The target was ThiS, a small bacterial sulfur carrier protein of thiamine biosynthesis, here from Pseudomonadota. The binder was a nanobody, numbered sequentially along its chain.

Target sequence: MPARALTSPPAVTVTVTLNGEALQVRAGTTLADVLAQRGIDPKSVATAVNAEFVPRTARAATVLRTNDSITTFQAIVGG

Starting nanobody: EVQLQESGGGLVQAGGSLRLSCAASGSLDGYDIFGWYRQAPGKQREVVAVIESDGVADYVDSVKGRFTISRDNAKNTVYLQMNSLKPEDTAVYYCNVQNEYDPYRREWGKGTLVTVSS

Predicted complex (target, then binder):
Amino acid sequence: MPARALTSPPAVTVTVTLNGEALQVRAGTTLADVLAQRGIDPKSVATAVNAEFVPRTARAATVLRTNDSITTFQAIVGG
Amino acid sequence: EVQLQESGGGLVQAGGSLRLSCAASGSLDGYDIFGWYRQAPGKQREVVAVIESDGVADYVDSVKGRFTISRDNAKNTVYLQMNSLKPEDTAVYYCNVQNEYDPYRREWGKGTLVTVSS
Repeated sequence: MPARALTSPPAVTVTVTLNGEALQVRAGTTLADVLAQRGIDPKSVATAVNAEFVPRTARAATVLRTNDSITTFQAIVGG
Repeated sequence: EVQLQESGGGLVQAGGSLRLSCAASGSLDGYDIFGWYRQAPGKQREVVAVIESDGVADYVDSVKGRFTISRDNAKNTVYLQMNSLKPEDTAVYYCNVQNEYDPYRREWGKGTLVTVSS
């Protein structure tokens, strides 16, 4: 038996873009997860998915789908 | 139910300025985030500027430094000051309100056309 004899189903991934860069993420990955995986401070950016604003408080509930486009832009304090 | 009405669109030469207004009628209870979007011919509607619930203004890079979003709470009105306009700013501009926590609670205005000629 090889050391990794257990077969698991292939991880289902989706392709998204972050500021134009293609990323593959697991199915079920949220916007909050992508920011964390990329080391982006969630308080330092505003975000849009498919050109629609996603507030910080909704990022964990925003499940990404194939071909979703994520844009980050810096928040301007004091607005 | 809230209704949003934009005004201030029109034809302007490149380098010019326009001020868009968005008047809200009805209750804004449950809407915490106020924004402007635009849709150019053949393109998807895209966020331009947002005022978040804490008053922070956010701008996409293509308008930063040229556009200013502001709000007058006494008049229940949101503004977009657009300076140094370029032909690529040509679009229908939409006002938007949304709830900070419920992604399904959002309302759109009917849009106002801005045309920037060279």

The site on ThiS took in strand residues A46, A48, F73 and Q74, a loop from N50 to P55, helical T57 and A58, and the tail from A75 to G78. All structures and outcomes came from computational prediction, and none was measured. Each candidate was made from the parent sequence, the best design up to that point.

## Candidate 1

Versus the starting sequence, the A57I/D58W variant was predicted to be the weaker binder. In CDR2, A57 had made a backbone hydrogen bond with target I76, which I57 only grazed. D58 had lain against target A46, F73 and A75; the tryptophan left F73 and reached V45, F53 and Q74. Framework V47 also lost its backbone bond to target A51, so the added bulk may have disturbed backbone pairing.

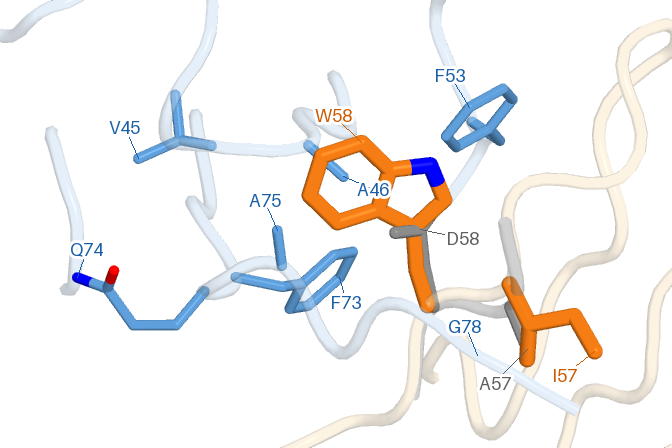
A57I and D58W near target A46, F53 and F73, with old side chains gray, new ones orange and target residues blue. Only one of the repeated predictions is pictured each time, with dashes for its possible hydrogen bonds; some don't hold up in repeat predictions, and the text doesn't count them.

## Candidate 2

Under Y59P, predicted binding was essentially unaffected. Proline rested against target I76 as tyrosine had, suggesting that this CDR2 contact did not need an aromatic ring. The parent stayed.

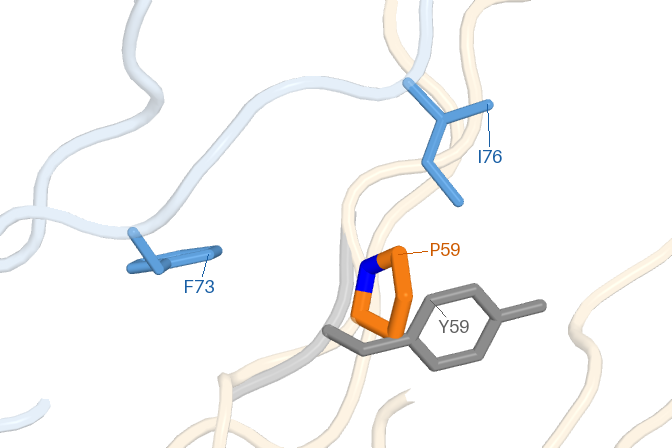
Y59P beside target F73 and I76.

## Candidate 3

With V56T, A57V, D58S and R105L, the nanobody was predicted to grip ThiS better, and this became the parent sequence. T56 moved from target I76 to A75 and V77. V57 kept the backbone bond to target I76 and added packing, while S58 retained only target F73. Position 105 in CDR3 made no stable contact either way. Binder D54 gained a salt bridge to target R56, and binder K64 a hydrogen bond to target Q74. Threonine and valine favor extended backbone, which may suit the tail, but no substitution was isolated.

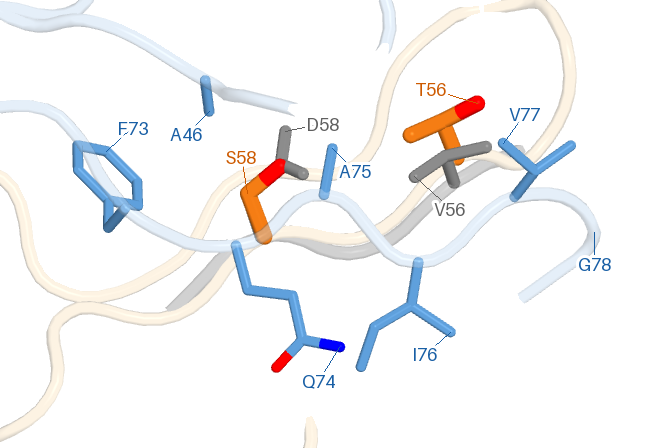
V56T and D58S along target F73, A75, I76 and V77.

## Candidate 4

Against this new parent, the S58N/R106N variant was a much weaker binder in the model. N58 added contacts with target A46 and A75, but binder T56 and V57 lost their packing on the tail, and K64 its hydrogen bond. In CDR3, N106 gave up the salt bridge to target E52. Crowding at 58 was plausible, though the two effects could not be separated.

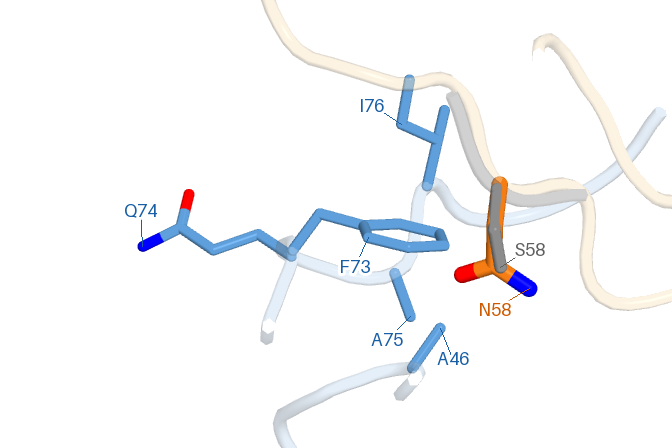
S58N near target A46, F73 and A75.

## Candidate 5

Under S58F and Y59F, predicted binding was worse. F58 traded target F73 for A46, F53 and A75, and F59 settled against target I76. Binder T56 came off target V77, and the D54 salt bridge and K64 hydrogen bond disappeared. A larger residue at 58 again seemed to gain contacts at its neighbors' expense.

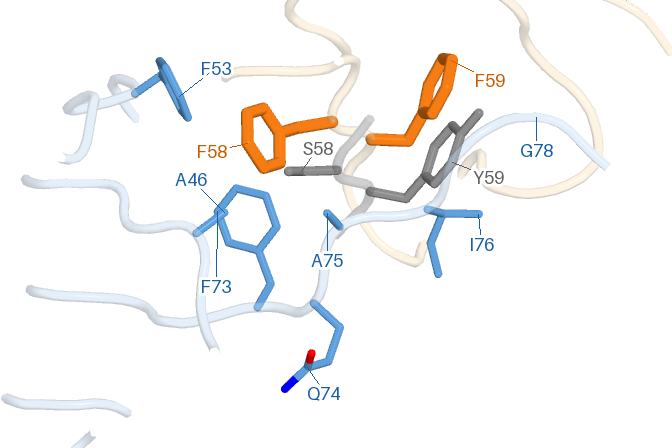
S58F and Y59F among target A46, F53, F73 and I76.

## Candidate 6

With D29E and E100M, the modelled grip improved, and both were carried forward. Position 29 in CDR1 had no lasting target contact before or after. In CDR3, M100 kept the glutamate's packing and backbone hydrogen bond to target T57, while binder D54 lost its salt bridge. An uncharged side chain may be easier to bury there, but the contacts did not explain the gain.

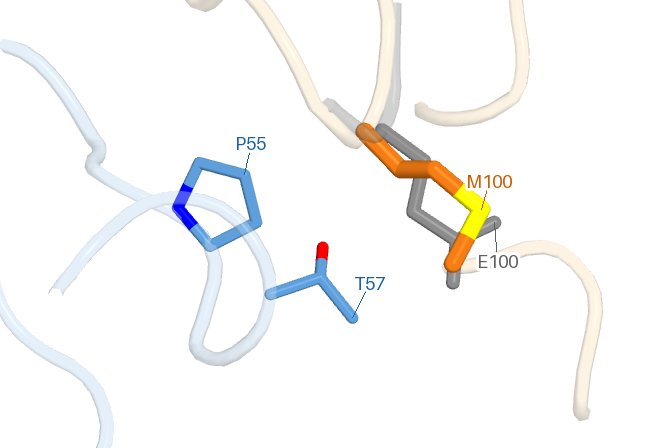
E100M beside target P55 and T57.

## Candidate 7

The G55R/Y59N/Y101T/P103W variant was predicted to bind about as well as the parent. R55, like the glycine, only skimmed the target's tail. N59 lost the packing on target I76, as did binder V57, and T101 lost that on target T57. W103, replacing a marginal proline contact, spread over target E52, V54, P55 and A58 and hydrogen-bonded to T62. Gains and losses may have cancelled, and the parent was kept.

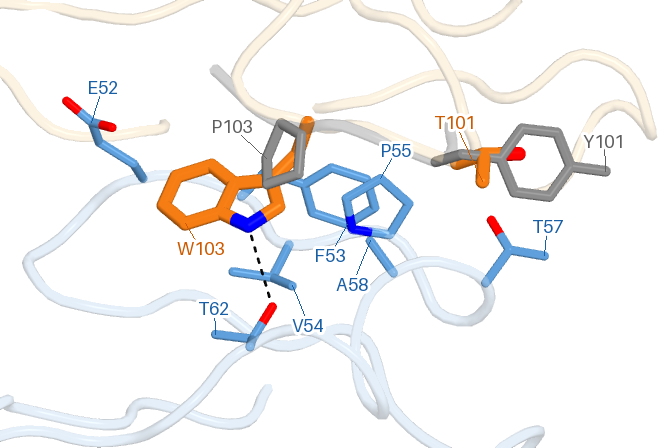
Y101T and P103W near target E52, P55, T57, A58 and T62.

## Candidate 8

Under V50T, T56S, Y59G and R106V, computed binding was far worse. T50 still met target F53, but brought a hydroxyl to a hydrophobic contact. S56 let go of target V77, G59 of I76, and V106 of the E52 salt bridge. The loss probably accumulated across several weakened contacts.

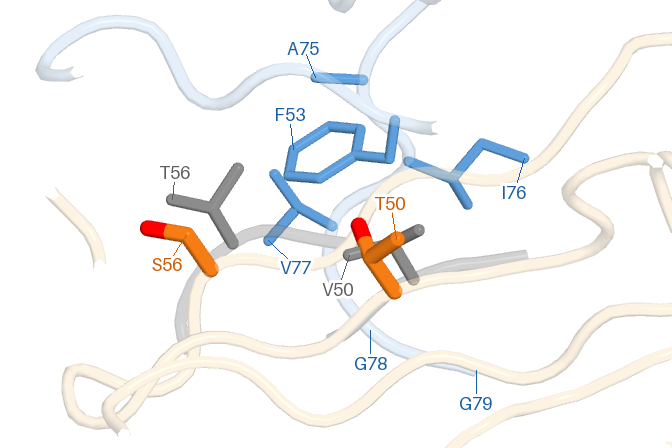
V50T and T56S with target F53, I76 and V77.

## Candidate 9

With T56L, S58W, M100L and P103F, the nanobody was expected to hold ThiS less well. L56 scarcely reached target V77, and W58 again left target F73 for the surface around A46 and F53. L100 preserved the contacts with target T57, and F103 gained target E52, F53 and V54. That extra CDR3 packing apparently did not make up for the CDR2 changes.

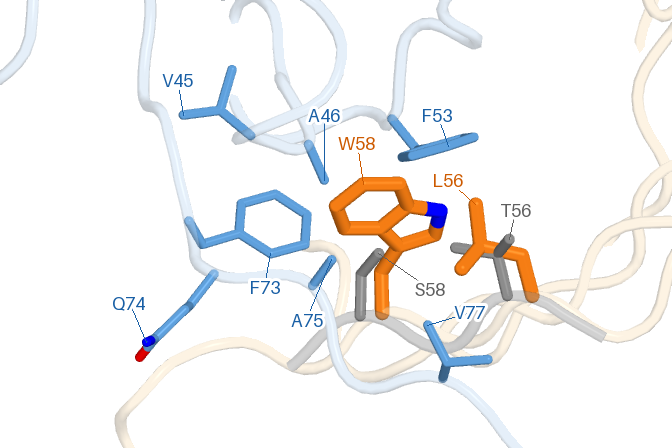
T56L and S58W near target A46, F53, F73 and V77.

## Candidate 10

Versus the parent, the I33V/V57A/M100E/R106L variant was predicted to be weaker. In CDR1, V33 kept target F53 but lost P55. A57 and E100 held their backbone hydrogen bonds but no longer packed against target I76 and T57, respectively, and L106 lacked the salt bridge. Thinner hydrophobic packing was a reasonable explanation.

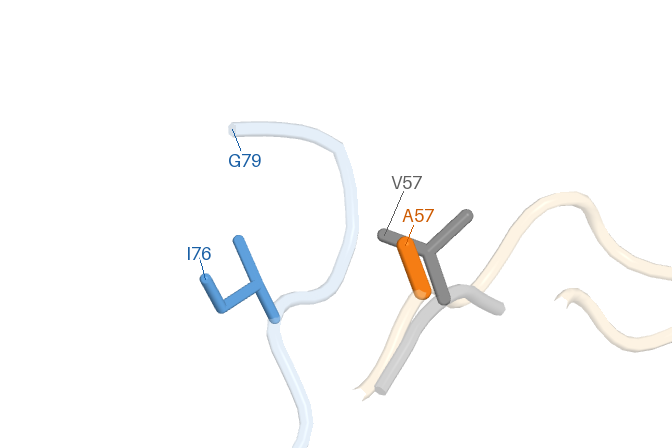
V57A beside target I76 and G79.

## Candidate 11

Under R106L alone, predicted binding was about the same, and the parent stayed. Leucine lost the salt bridge to target E52 and made no stable contact instead. The ion pair therefore seemed dispensable, which shifted suspicion toward the accompanying substitutions in candidates 4, 8 and 10.

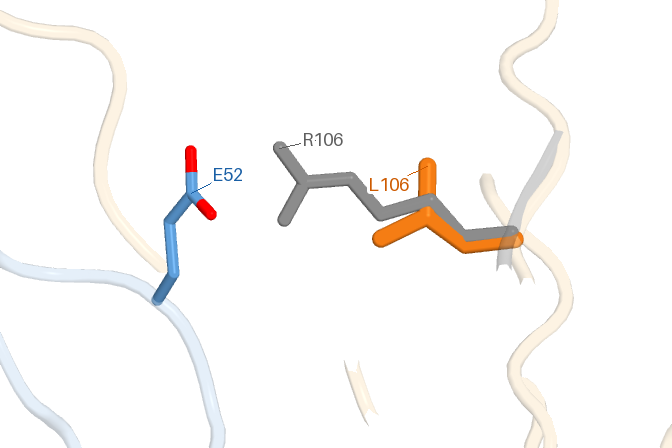
R106L and target E52.

## Candidate 12

With V50I, the predicted grip was worse. Isoleucine still sat on target F53, but binder Q44 lost its hydrogen bond to the backbone of target N50, and binder V57 its packing on target I76. One extra carbon seemed enough to shift the fit on both sides of this CDR2 position.

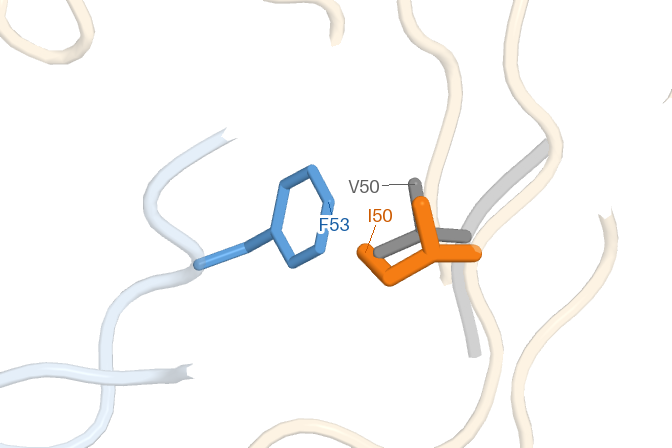
V50I against target F53.

## Candidate 13

The E52V variant, altered in the nanobody's CDR2, was the weaker binder by prediction. The glutamate had only brushed target F53, and valine made no stable contact. Binder Q98 lost its hydrogen bond to the backbone of target F53, so the glutamate may have helped indirectly by positioning nearby residues.

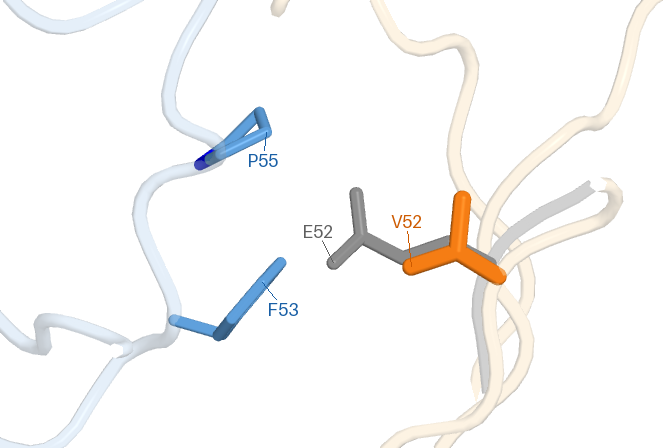
Binder E52V near target F53 and P55.

## Candidate 14

Under V50M and T56D, modelled binding fell sharply. D56 kept target V77 and added a salt bridge to target R56 and a hydrogen bond to the G78 backbone. M50 stayed on target F53, but framework V47 lost its backbone bond to target A51, and V60 its packing on target F73. As with isoleucine, a larger residue at 50 may have pushed the framework away, though D56 was never tested alone.

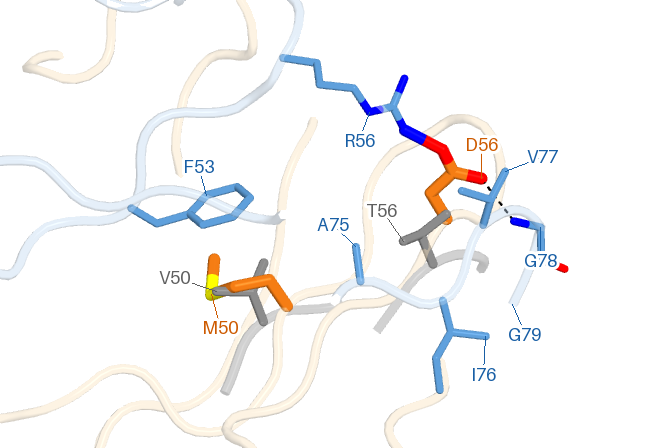
V50M and T56D with target F53, R56, V77 and G78.

## Candidate 15

With S58R and P103G, the nanobody was predicted to grip far less well. R58 left target F73 for A46 and F53, and G103 lost the proline's faint touch on target A58. Binder T56 came off target V77, and V57 lost both its packing and its backbone bond to target I76. A long, charged side chain probably pried CDR2 from the tail.

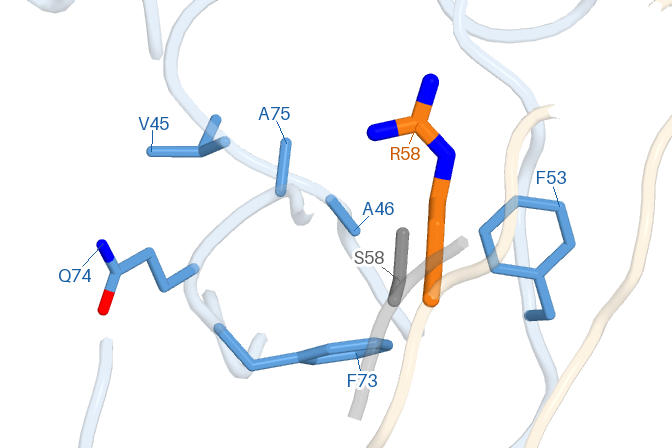
S58R near target A46, F53 and F73.

## Candidate 16

Against the parent, the S58P/Y101N variant was a much weaker predicted binder. P58 swapped target F73 for A46, and N101 kept little of the tyrosine's contact with target T57. Binder Q44 and V47 lost their hydrogen bonds to the target loop, and V57 its packing on target I76. Proline is small, so any harm at 58 more likely came from its constrained backbone.

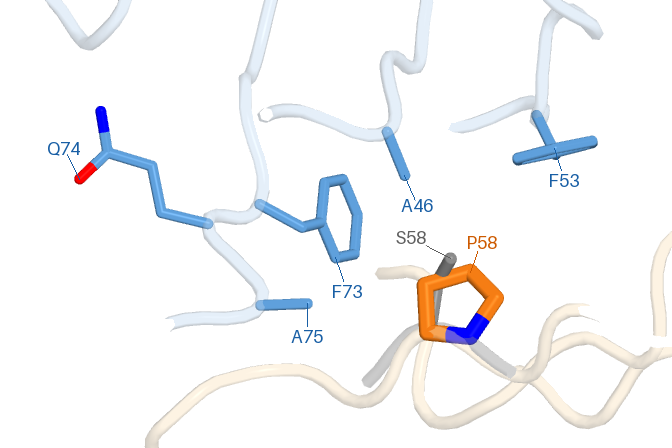
S58P near target A46, F73 and A75.

## Candidate 17

Under G55A and Y59W, predicted binding hardly changed. A55 turned a glancing contact into packing and a backbone bond with target G78. W59 kept target I76 and added packing and a backbone bond with target Q74, while binder V57 lost its packing on target I76. The additional contacts brought no net gain, and the parent was retained.

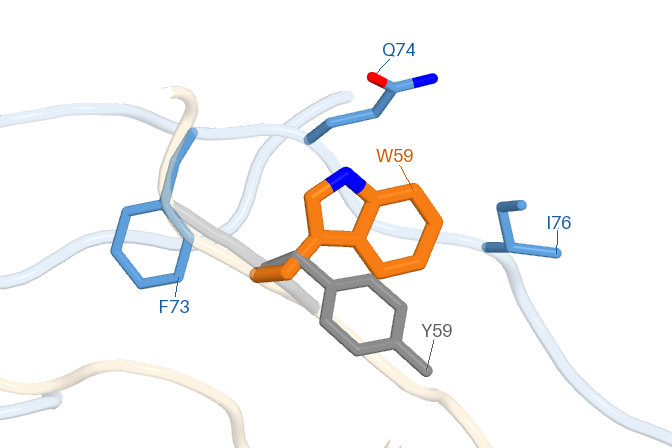
Y59W beside target F73, Q74 and I76.

## Candidate 18

With Y59P, the nanobody was predicted to grip ThiS better, and the substitution was kept. Proline took over the tyrosine's contact with target I76, and binder T56 gained packing on target A75. The same substitution had been neutral in candidate 2, so its value depended on the background; perhaps it stiffened the remodelled CDR2 in a favorable shape.

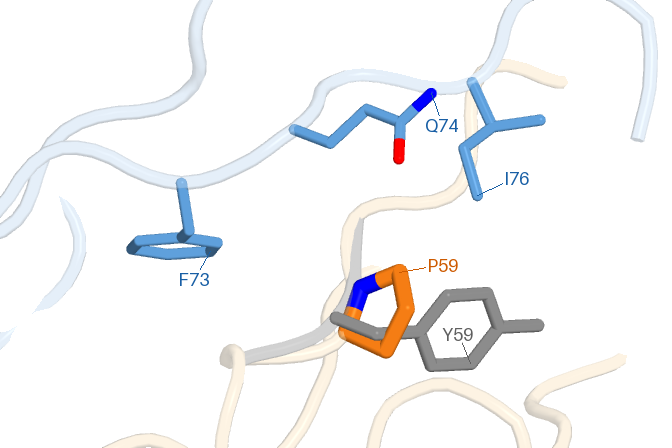
Y59P beside target F73, Q74 and I76.

## The resulting design

Candidate 18 was the best overall, with a confidently modelled interface and much better predicted binding than the start. It carried D29E, V56T, A57V, D58S, Y59P, E100M and R105L.

Final sequence: EVQLQESGGGLVQAGGSLRLSCAASGSLEGYDIFGWYRQAPGKQREVVAVIESDGTVSPVDSVKGRFTISRDNAKNTVYLQMNSLKPEDTAVYYCNVQNMYDPYLREWGKGTLVTVSS

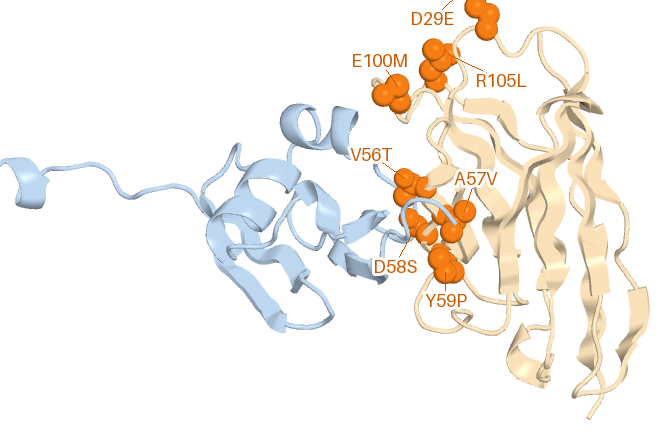
The final complex, with the target pale blue, the binder pale orange and the substituted side chains as orange spheres.

## What the predictions favored

The predictions favored a compact CDR2 along the target's tail: T56 against A75 and V77, V57 packing on and backbone-bonded to I76, S58 against F73 and, in that setting, P59 against I76. Target F53 was best met by binder V50 and I33, with the binder's glutamate at 52 retained. Framework Y37, Q44 and V47 held the target loop through hydrogen bonds, V60 covered target F73, and M100 and Y101 supplied uncharged packing on target T57.

The things to avoid were a larger residue at binder position 50 and departures from serine at 58, although the latter always came with other substitutions. Position 59 was more tolerant, and the R106 salt bridge appeared optional. Overall, the models preferred side chains that preserved backbone pairing and close packing over those that simply touched more of ThiS.